The binder covers a mostly helical surface on the GmrSD restriction endonucleases C-terminal domain-containing protein, along with parts of the neighbouring loops. The surface mixes hydrophobic, polar and charged side chains.

The target sequence is: MVTDSSCAATSGTWVSPYDNLTVTSASSLDIDHIVPLAEAWDSGASAWTTAQRQAFANDVTRPQLLAVSASTNRSKGDKDPAEWLPPVTGYRCTYVRAWVQVKYYYNLSVDSAEKTALSNVLAGC

The binder is a 115-residue nanobody (VHH), which starts as: QLQLVESGGGLVQAGGSMRLSCAASRNVNDYYVGWHRQAPGKQRELVAKIYGTSTKQADSVKGRFTISRDNTKNTVYLQMNSLKVEDTAVYYCAAFDTRSDTDYWGQGTQVTVSS

Predicted starting complex, target first:
């Protein structure tokens, strides 16, 4: 991928991890929050300050941010793993490990359907 | 800006029912609207949420509580059935806008379930 001095992608290809689609336009990429902001709010971030929520949204140390195709990111929306998993089955272990790592670090809660879905994927890892 | 006012709380016997109302100062279709509760000595927790036509309830209230919205009145409801003493808490209505990372909270309404 070729970028200019503004760090914007100007040309090149990106293979989106969620769907293995080849994306050639920056406008077709989203930066996904692995754990969506709405899910975090439901799981405990409603008690955080704005600064804490911003740190969560912009975290580059935990595996919270991922460049993916905009089309599959829209399909994911704010869904948890009981509602949505990446279409590419080979990426599901990485996705679920990231989900667990982020929620653990930020002390966010996991409901029973979500826990079951996470456990099922992790069992095959 | 967005104002939320809860009503409908009070004292109820275990096994009873109660409906909470959250009147919004404007339409809230584009917000994640939820009922949260805080029992004495506990952290605030989400009880139920609604966004568009989608709803979700916390495990502890699934099958007993129902969230709904009346857009003509800008009001979100929490119907609480089969109430238990452990449902005793202050219940808050909240709205969250993921686009601006802004939340809005009501003042809360006390629900007390006696045995």
């Amino acid at each position: 991928m070729v970028t200019d001095s503004s760090c914007a992608a100007t040309s090149g290809t990106w293979v989106s991890p969620y769907d293995n689609l080849t994306v050639t336009s920056a406008s077709s990429l989203d930066i996904d929050h692995i754990v969506p902001l709405a899910e975090a709010w439901d799981s405990g971030a409603s008690a955080w300050t704005t600064a804490q929520r911003q740190a969560f949204a912009n975290d580059v140390t935990r595996p919270q941010l991922l460049a993916v195709s905009a089309s599959t990111n829209r399909s994911k929306g704010d869904k948890d793993p009981a509602e949505w998993l990446p279409p590419v089955t080979g990426y599901r272990c990485t996705y679920v490990r990231a989900w667990v790592q982020v929620k653990y670090y930020y002390n966010l809660s996991v409901d029973s359907a979500e826990k079951t879905a996470l456990s099922n994927v992790l069992a095959g890892c | 800006q967005l104002q939320l006012v809860e009503s409908g709380g009070g004292l109820v016997q275990a096994g009873g029912s109660m409906r909470l109302s959250c009147a919004a100062s404007r339409n809230v279709n584009d917000y994640y609207v939820g009922w949260h509760r805080q029992a004495p000595g506990k952290q605030r927790e989400l009880v139920a949420k609604i966004y568009g036509t989608s709803t979700k309830q916390a495990d502890s209230v699934k099958g007993r509580f129902t969230i709904s919205r009346d857009n003509t009145k800008n009001t979100v409801y929490l119907q609480m059935n089969s109430l238990k003493v452990e449902d005793t808490a202050v219940y808050y209505c909240a709205a969250f806008d993921t686009r601006s990372d802004t939340d809005y909270w009501g003042q809360g309404t006390q629900v007390t379930v006696s045995s």

All structures here come from models, and each effect on binding is computed from them rather than measured. Residues are numbered sequentially along each chain, not by an antibody scheme. Every mutation is in the binder, and each design is built from and compared with the parent, the best design so far.

## Design 1: position 32

Does phenylalanine in place of Tyr32 improve complementarity with the target?

No, predicted binding worsens. This CDR1 mutation keeps the aromatic ring and removes its hydroxyl. Neither the starting design nor the variant can be placed reliably on the target, so no contact explains the result.

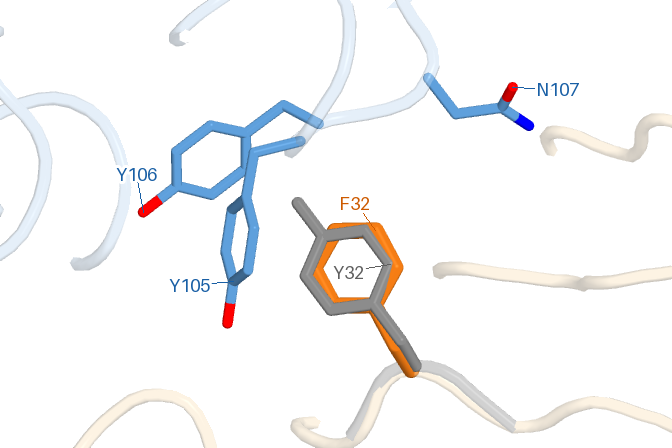
Phenylalanine (orange) in place of Tyr32 (gray), with target Tyr105, Tyr106 and Asn107 (blue) and the parent overlaid on the variant's pose. Dashes in these pictures mark polar contacts in a single prediction; the discussion ignores those that don't recur across predictions.

## Design 2: positions 94 and 96

Do methionine in place of Ala94 and arginine in place of Phe96 tend to improve or spoil binding?

They are predicted to spoil it. CDR3 gains bulk at one position and trades an aromatic ring for a positive charge at the other. The binding geometry remains uncertain, and the two effects cannot be separated.

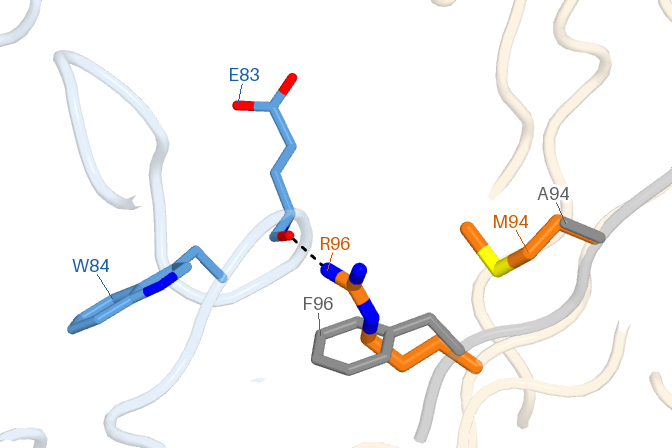
Methionine in place of Ala94 and arginine in place of Phe96, with target Glu83 and Trp84 and the parent overlaid on the variant's pose.

## Design 3: positions 95 and 96

Do valine in place of Ala95 and methionine in place of Phe96 bring about stronger binding than the parent's?

No, modelled binding weakens. Valine adds branching to CDR3, while methionine replaces a flat ring with a flexible chain. There are no dependable contacts to interpret, and the starting design remains the parent.

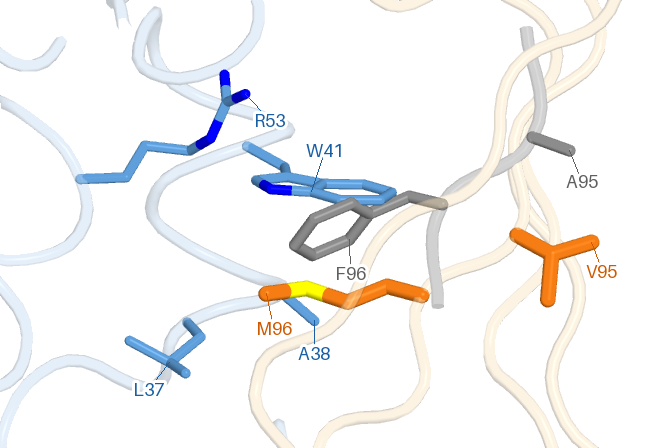
Valine in place of Ala95 and methionine in place of Phe96, with target Leu37, Ala38, Trp41 and Arg53.

## Design 4: position 101

How does leucine in place of Asp101 change binding?

It boosts predicted binding greatly. Unlike its parent, this design settles into a well-defined pose. Leu101 in CDR3 rests against target Leu37, Arg53 and Gln54, with a backbone hydrogen bond to Arg53. The target's leucine and the hydrocarbon stretches of its arginine and glutamine probably suit a nonpolar partner better than aspartate, whose charge is costly to shield from water. Leu101 is carried forward.

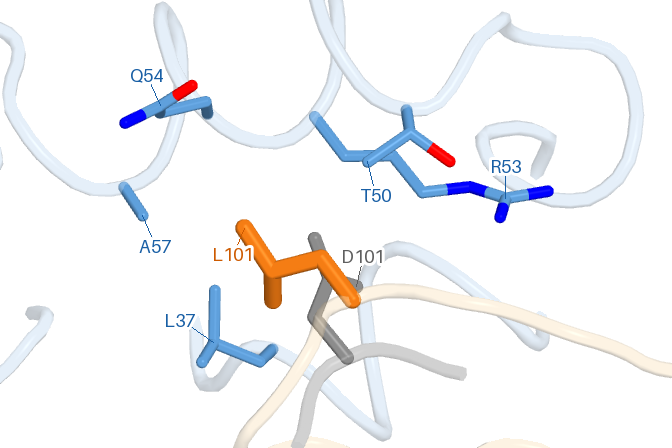
Leucine in place of Asp101, with target Leu37, Thr50, Arg53, Gln54 and Ala57.

## Design 5: position 103

Would serine in place of Asp103 hurt the binder's grip?

Yes, it is expected to weaken it. Asp103 in CDR3 lies against target Trp41, hydrogen-bonds to it and forms a salt bridge with target Arg53. Serine manages only a hydrogen bond to that arginine and seems too short to engage the tryptophan. A new hydrogen bond from binder Tyr32 to target Asp78 does not compensate.

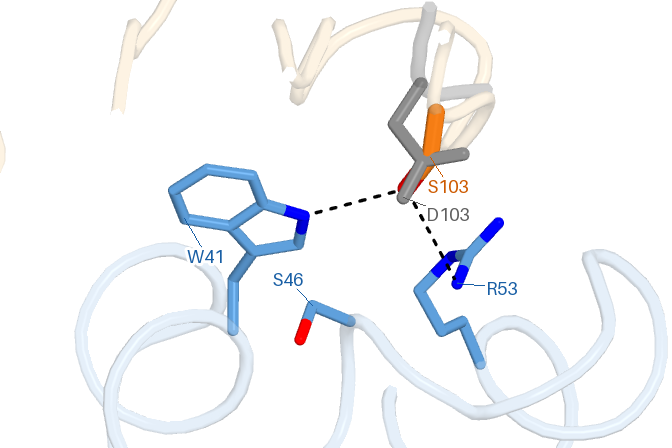
Serine in place of Asp103, with target Trp41, Ser46 and Arg53.

## Design 6: position 56

Does methionine in place of Lys56 improve the fit at the interface?

No, computed binding worsens sharply. Lys56 in CDR2 forms salt bridges with target Asp80 and Glu83. Methionine is also long and flexible but has no charge, and the variant finds no reliable pose. This acidic patch appears to need a positive partner.

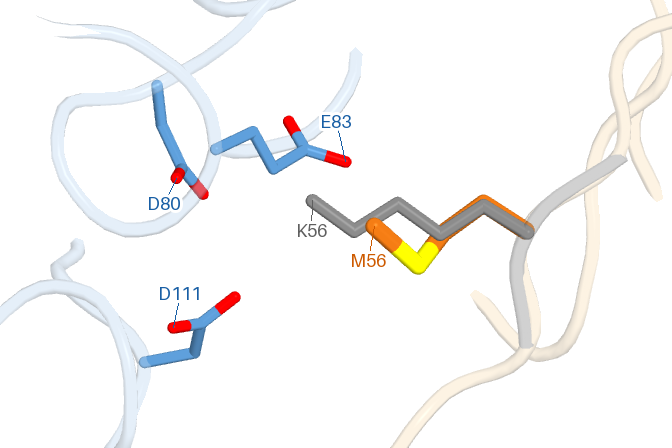
Methionine in place of Lys56, overlaid on the parent's pose, with target Asp80, Glu83 and Asp111.

## Design 7: positions 94 and 96

Are threonine in place of Ala94 and valine in place of Phe96 likely to improve or spoil binding?

They spoil predicted binding badly. In the parent, Ala94 touches target Trp41, and Phe96 lies against target Leu37, Trp41 and Arg53. The variant's placement is uncertain. Threonine may crowd the tryptophan, and valine may be too small to replace the ring, but neither mutation is isolated.

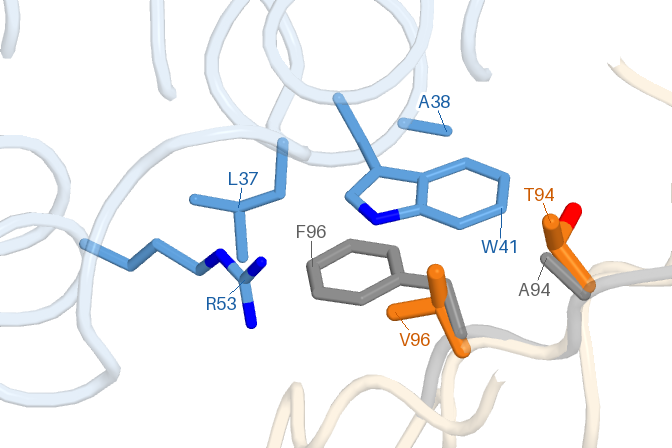
Threonine in place of Ala94 and valine in place of Phe96, overlaid on the parent's pose, with target Leu37, Trp41 and Arg53.

## Design 8: position 56

Does arginine in place of Lys56 give stronger binding than the parent's?

No, modelled binding is about the same. Lysine pairs with target Asp80 and Glu83, whereas arginine pairs with target Glu39, Asp42 and Glu83 and hydrogen-bonds to the backbone of Asp78. Positive charge seems to matter more than the particular acidic partners. The parent keeps Lys56.

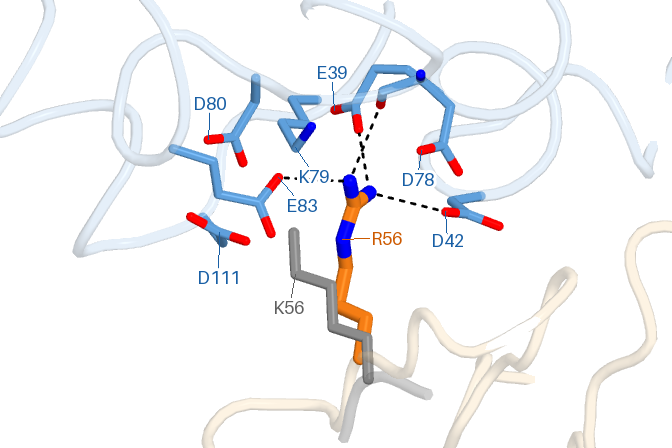
Arginine in place of Lys56, with target Glu39, Asp42, Asp78, Asp80 and Glu83.

## Design 9: position 94

What does aspartate in place of Ala94 do to binding?

It erodes predicted binding severely. Alanine's methyl group sits against target Trp41, while the aspartate variant has no trustworthy pose. A larger, charged group is probably hard to accommodate against the largely nonpolar indole ring.

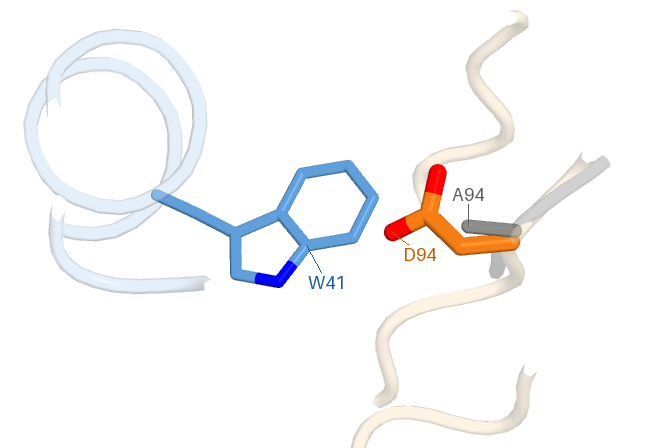
Aspartate in place of Ala94, overlaid on the parent's pose, with target Trp41.

## Design 10: position 94

Would tryptophan in place of Ala94 loosen the binder's hold?

Yes, computed binding becomes far weaker. Aromatic rings can stack, but here alanine's contact with target Trp41 gives way to an unresolved interface. Since the replacement is uncharged, lack of room is the likely problem.

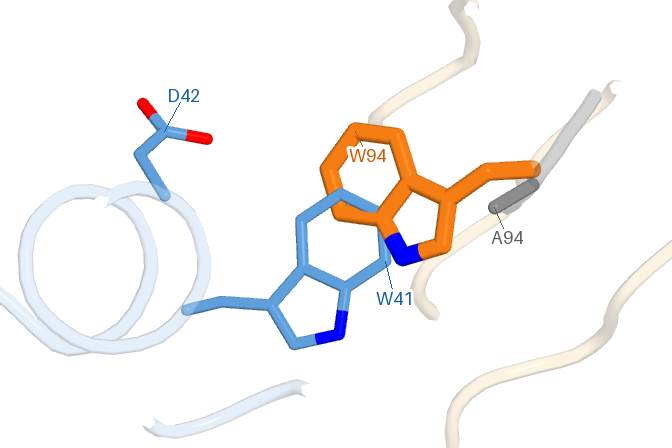
Tryptophan in place of Ala94, overlaid on the parent's pose, with target Trp41 and Asp42.

## Design 11: position 103

Does glutamine in place of Asp103 improve complementarity?

Yes, predicted binding improves. Glutamine keeps the hydrogen bond to target Trp41 and gives up the salt bridge with Arg53. It instead nestles against target Ser46 and Arg53 and hydrogen-bonds to the Ser46 backbone. Its longer reach and an amide that can both donate and accept hydrogen bonds probably suit this spot.

Elsewhere, binder Tyr32 and Lys49 come into contact with target Trp41, and target Asp78 exchanges a salt bridge with Lys49 for a hydrogen bond with Tyr32. Gln103 joins Leu101 in the parent.

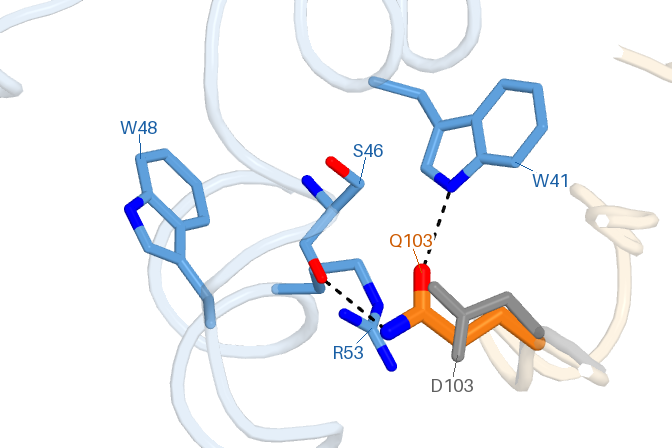
Glutamine in place of Asp103, with target Trp41, Ser46, Trp48 and Arg53.

## Design 12: positions 32 and 96

Do tryptophan in place of Tyr32 and arginine in place of Phe96 tend to help or harm binding?

They harm modelled binding greatly. The parent's Tyr32 touches target Ala38, Trp41 and Asp78, hydrogen-bonding to the last, and its Phe96 covers target Leu37, Trp41 and Arg53. The variant cannot be positioned with confidence. The larger ring may not fit, or the new arginine may be repelled by target Arg53, or both.

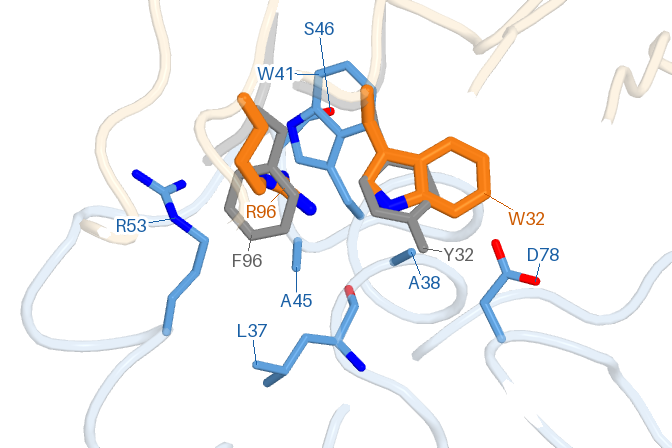
Tryptophan in place of Tyr32 and arginine in place of Phe96, overlaid on the parent's pose, with target Leu37, Trp41, Arg53 and Asp78.

## Design 13: position 32

Does phenylalanine in place of Tyr32 strengthen binding in the current parent?

No, predicted binding weakens sharply. Phenylalanine lacks the hydroxyl that can hydrogen-bond to target Asp78. Although a ring remains available for target Ala38 and Trp41, the pose becomes uncertain, suggesting that this position prefers a ring with some polarity.

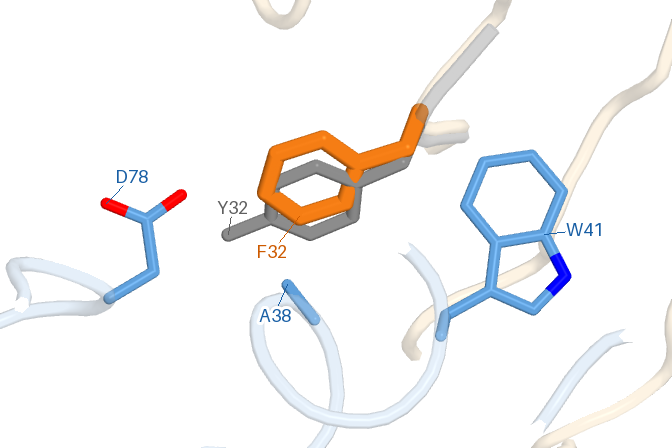
Phenylalanine in place of Tyr32, overlaid on the parent's pose, with target Ala38, Trp41 and Asp78.

## Design 14: positions 32 and 57

How do histidine in place of Tyr32 and phenylalanine in place of Gln57 change binding?

Together they boost computed binding. Histidine, a smaller polar ring, stays against target Ala38 but lets go of Trp41 and Asp78, so tyrosine's hydrogen bond is evidently dispensable here. Position 57 in CDR2 has no consistent target contact before or after. Binder Thr98 shifts from target Leu37 to Ala38, and binder Lys56 loses a salt bridge with target Asp111.

These contacts do not explain the gain, and neither mutation can be credited alone. Both are carried forward.

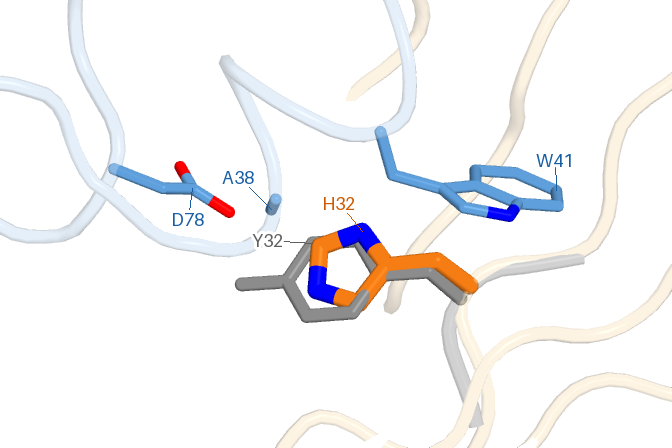
Histidine in place of Tyr32, with target Ala38, Trp41 and Asp78.

## Design 15: position 94

Would phenylalanine in place of Ala94 hurt the binder's grip?

Yes, binding is expected to weaken. Like alanine, phenylalanine touches target Trp41. Binder Gln103 and Trp105 now press against that ring too, and Gln103 gains a hydrogen bond to target Arg53. However, binder Lys49 parts from target Trp41, and binder Phe96 from target Leu37. The extra bulk seems to disturb its neighbours' fit.

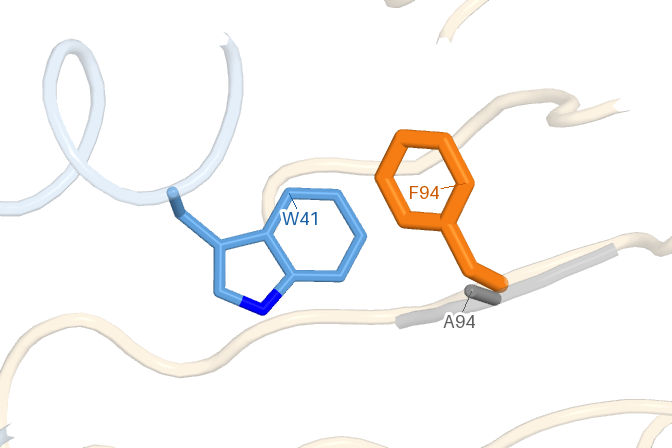
Phenylalanine in place of Ala94, with target Trp41.

## Design 16: positions 49 and 102

Do tyrosine in place of Lys49 and histidine in place of Thr102 make the interface more complementary?

No, predicted binding is far worse. Lys49 in CDR2 lies along target Trp41 and Asp42 and forms a salt bridge with the latter, whereas tyrosine merely touches Asp42. Binder Lys56 also leaves Asp42, pairing with target Asp80 and Asp111. Position 102 in CDR3 only grazes the target with either side chain. Lost charge pairing with target Asp42 is a plausible cause, though the mutations are not tested separately.

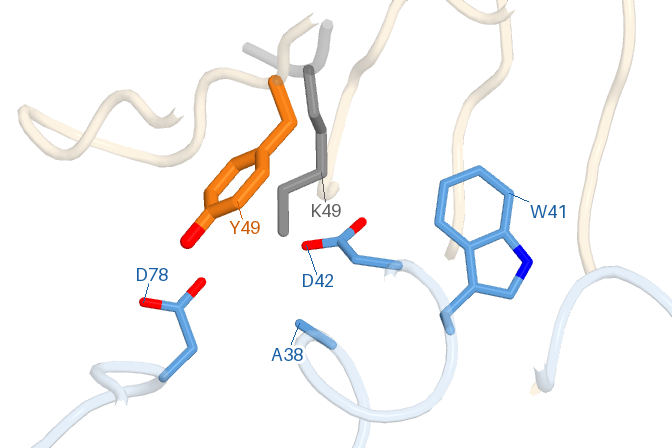
Tyrosine in place of Lys49, with target Ala38, Trp41, Asp42 and Asp78.

## Design 17: position 103

Does tyrosine in place of Gln103 tend to improve or spoil binding?

It spoils modelled binding badly. Tyrosine still touches target Arg53 but loses glutamine's hydrogen bonds to target Trp41 and the Ser46 backbone. Binder Phe96 also separates from target Arg53, and binder Leu101 from target Leu37. The rigid ring probably misses the polar partners and unsettles the packing nearby.

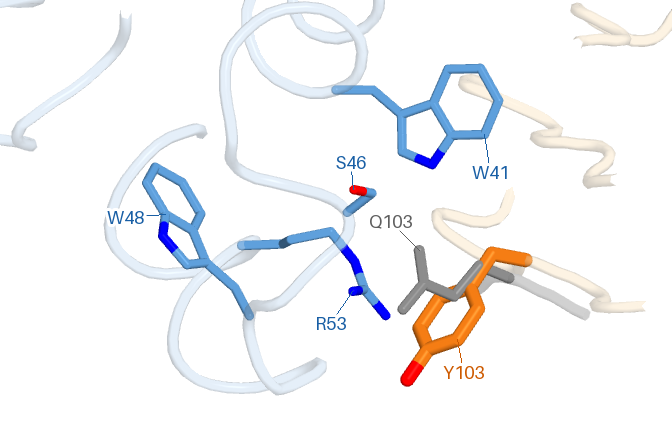
Tyrosine in place of Gln103, with target Trp41, Ser46, Trp48 and Arg53.

## Design 18: position 96

Does serine in place of Phe96 bring about stronger binding than the parent's?

No, predicted binding weakens greatly. Phenylalanine spans target Leu37, Trp41 and Arg53, and with serine no dependable pose emerges. A small polar side chain probably cannot cover this broad patch.

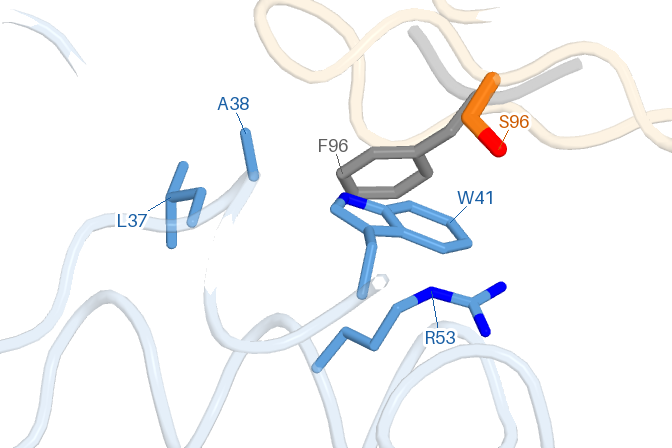
Serine in place of Phe96, overlaid on the parent's pose, with target Leu37, Ala38, Trp41 and Arg53.

## What this target wants

Design 14 is the best overall, with predicted binding far better than that of the starting design. It carries histidine in place of Tyr32, phenylalanine in place of Gln57, leucine in place of Asp101 and glutamine in place of Asp103.

Its sequence is: QLQLVESGGGLVQAGGSMRLSCAASRNVNDYHVGWHRQAPGKQRELVAKIYGTSTKFADSVKGRFTISRDNTKNTVYLQMNSLKVEDTAVYYCAAFDTRSLTQYWGQGTQVTVSS

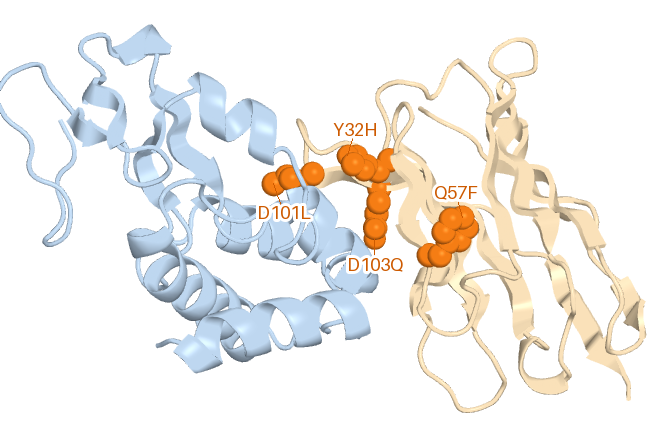
The whole final complex, with the target pale blue, the binder pale orange and the side chains that differ from the start as orange spheres.

The predictions favor a close nonpolar fit around target Leu37, Trp41 and Arg53. On the binder, that means a small alanine at 94, a phenylalanine ring at 96 and a hydrophobic leucine at 101. Position 103 does best with glutamine, which can hydrogen-bond to both target Trp41 and the Ser46 backbone.

They also favor positive charge facing the target's acidic residues. In the best design, binder Lys49 pairs with target Asp42, and binder Lys56 with target Glu39 and Asp42. Arginine serves about as well at 56 in an earlier parent. A polar ring appears to suit binder position 32, although histidine's advantage is seen only together with Phe57. Framework residues His36, Leu46, Asp59 and Trp105 touch target Trp41, Asp42, Ser112 and Ser46 respectively, but their preferences are untested.

The predictions argue against bulk or charge at binder position 94, losing the ring at 96, aspartate at 101, serine or tyrosine at 103, phenylalanine at 32 and removing the positive charge at 56 or, less certainly, at 49.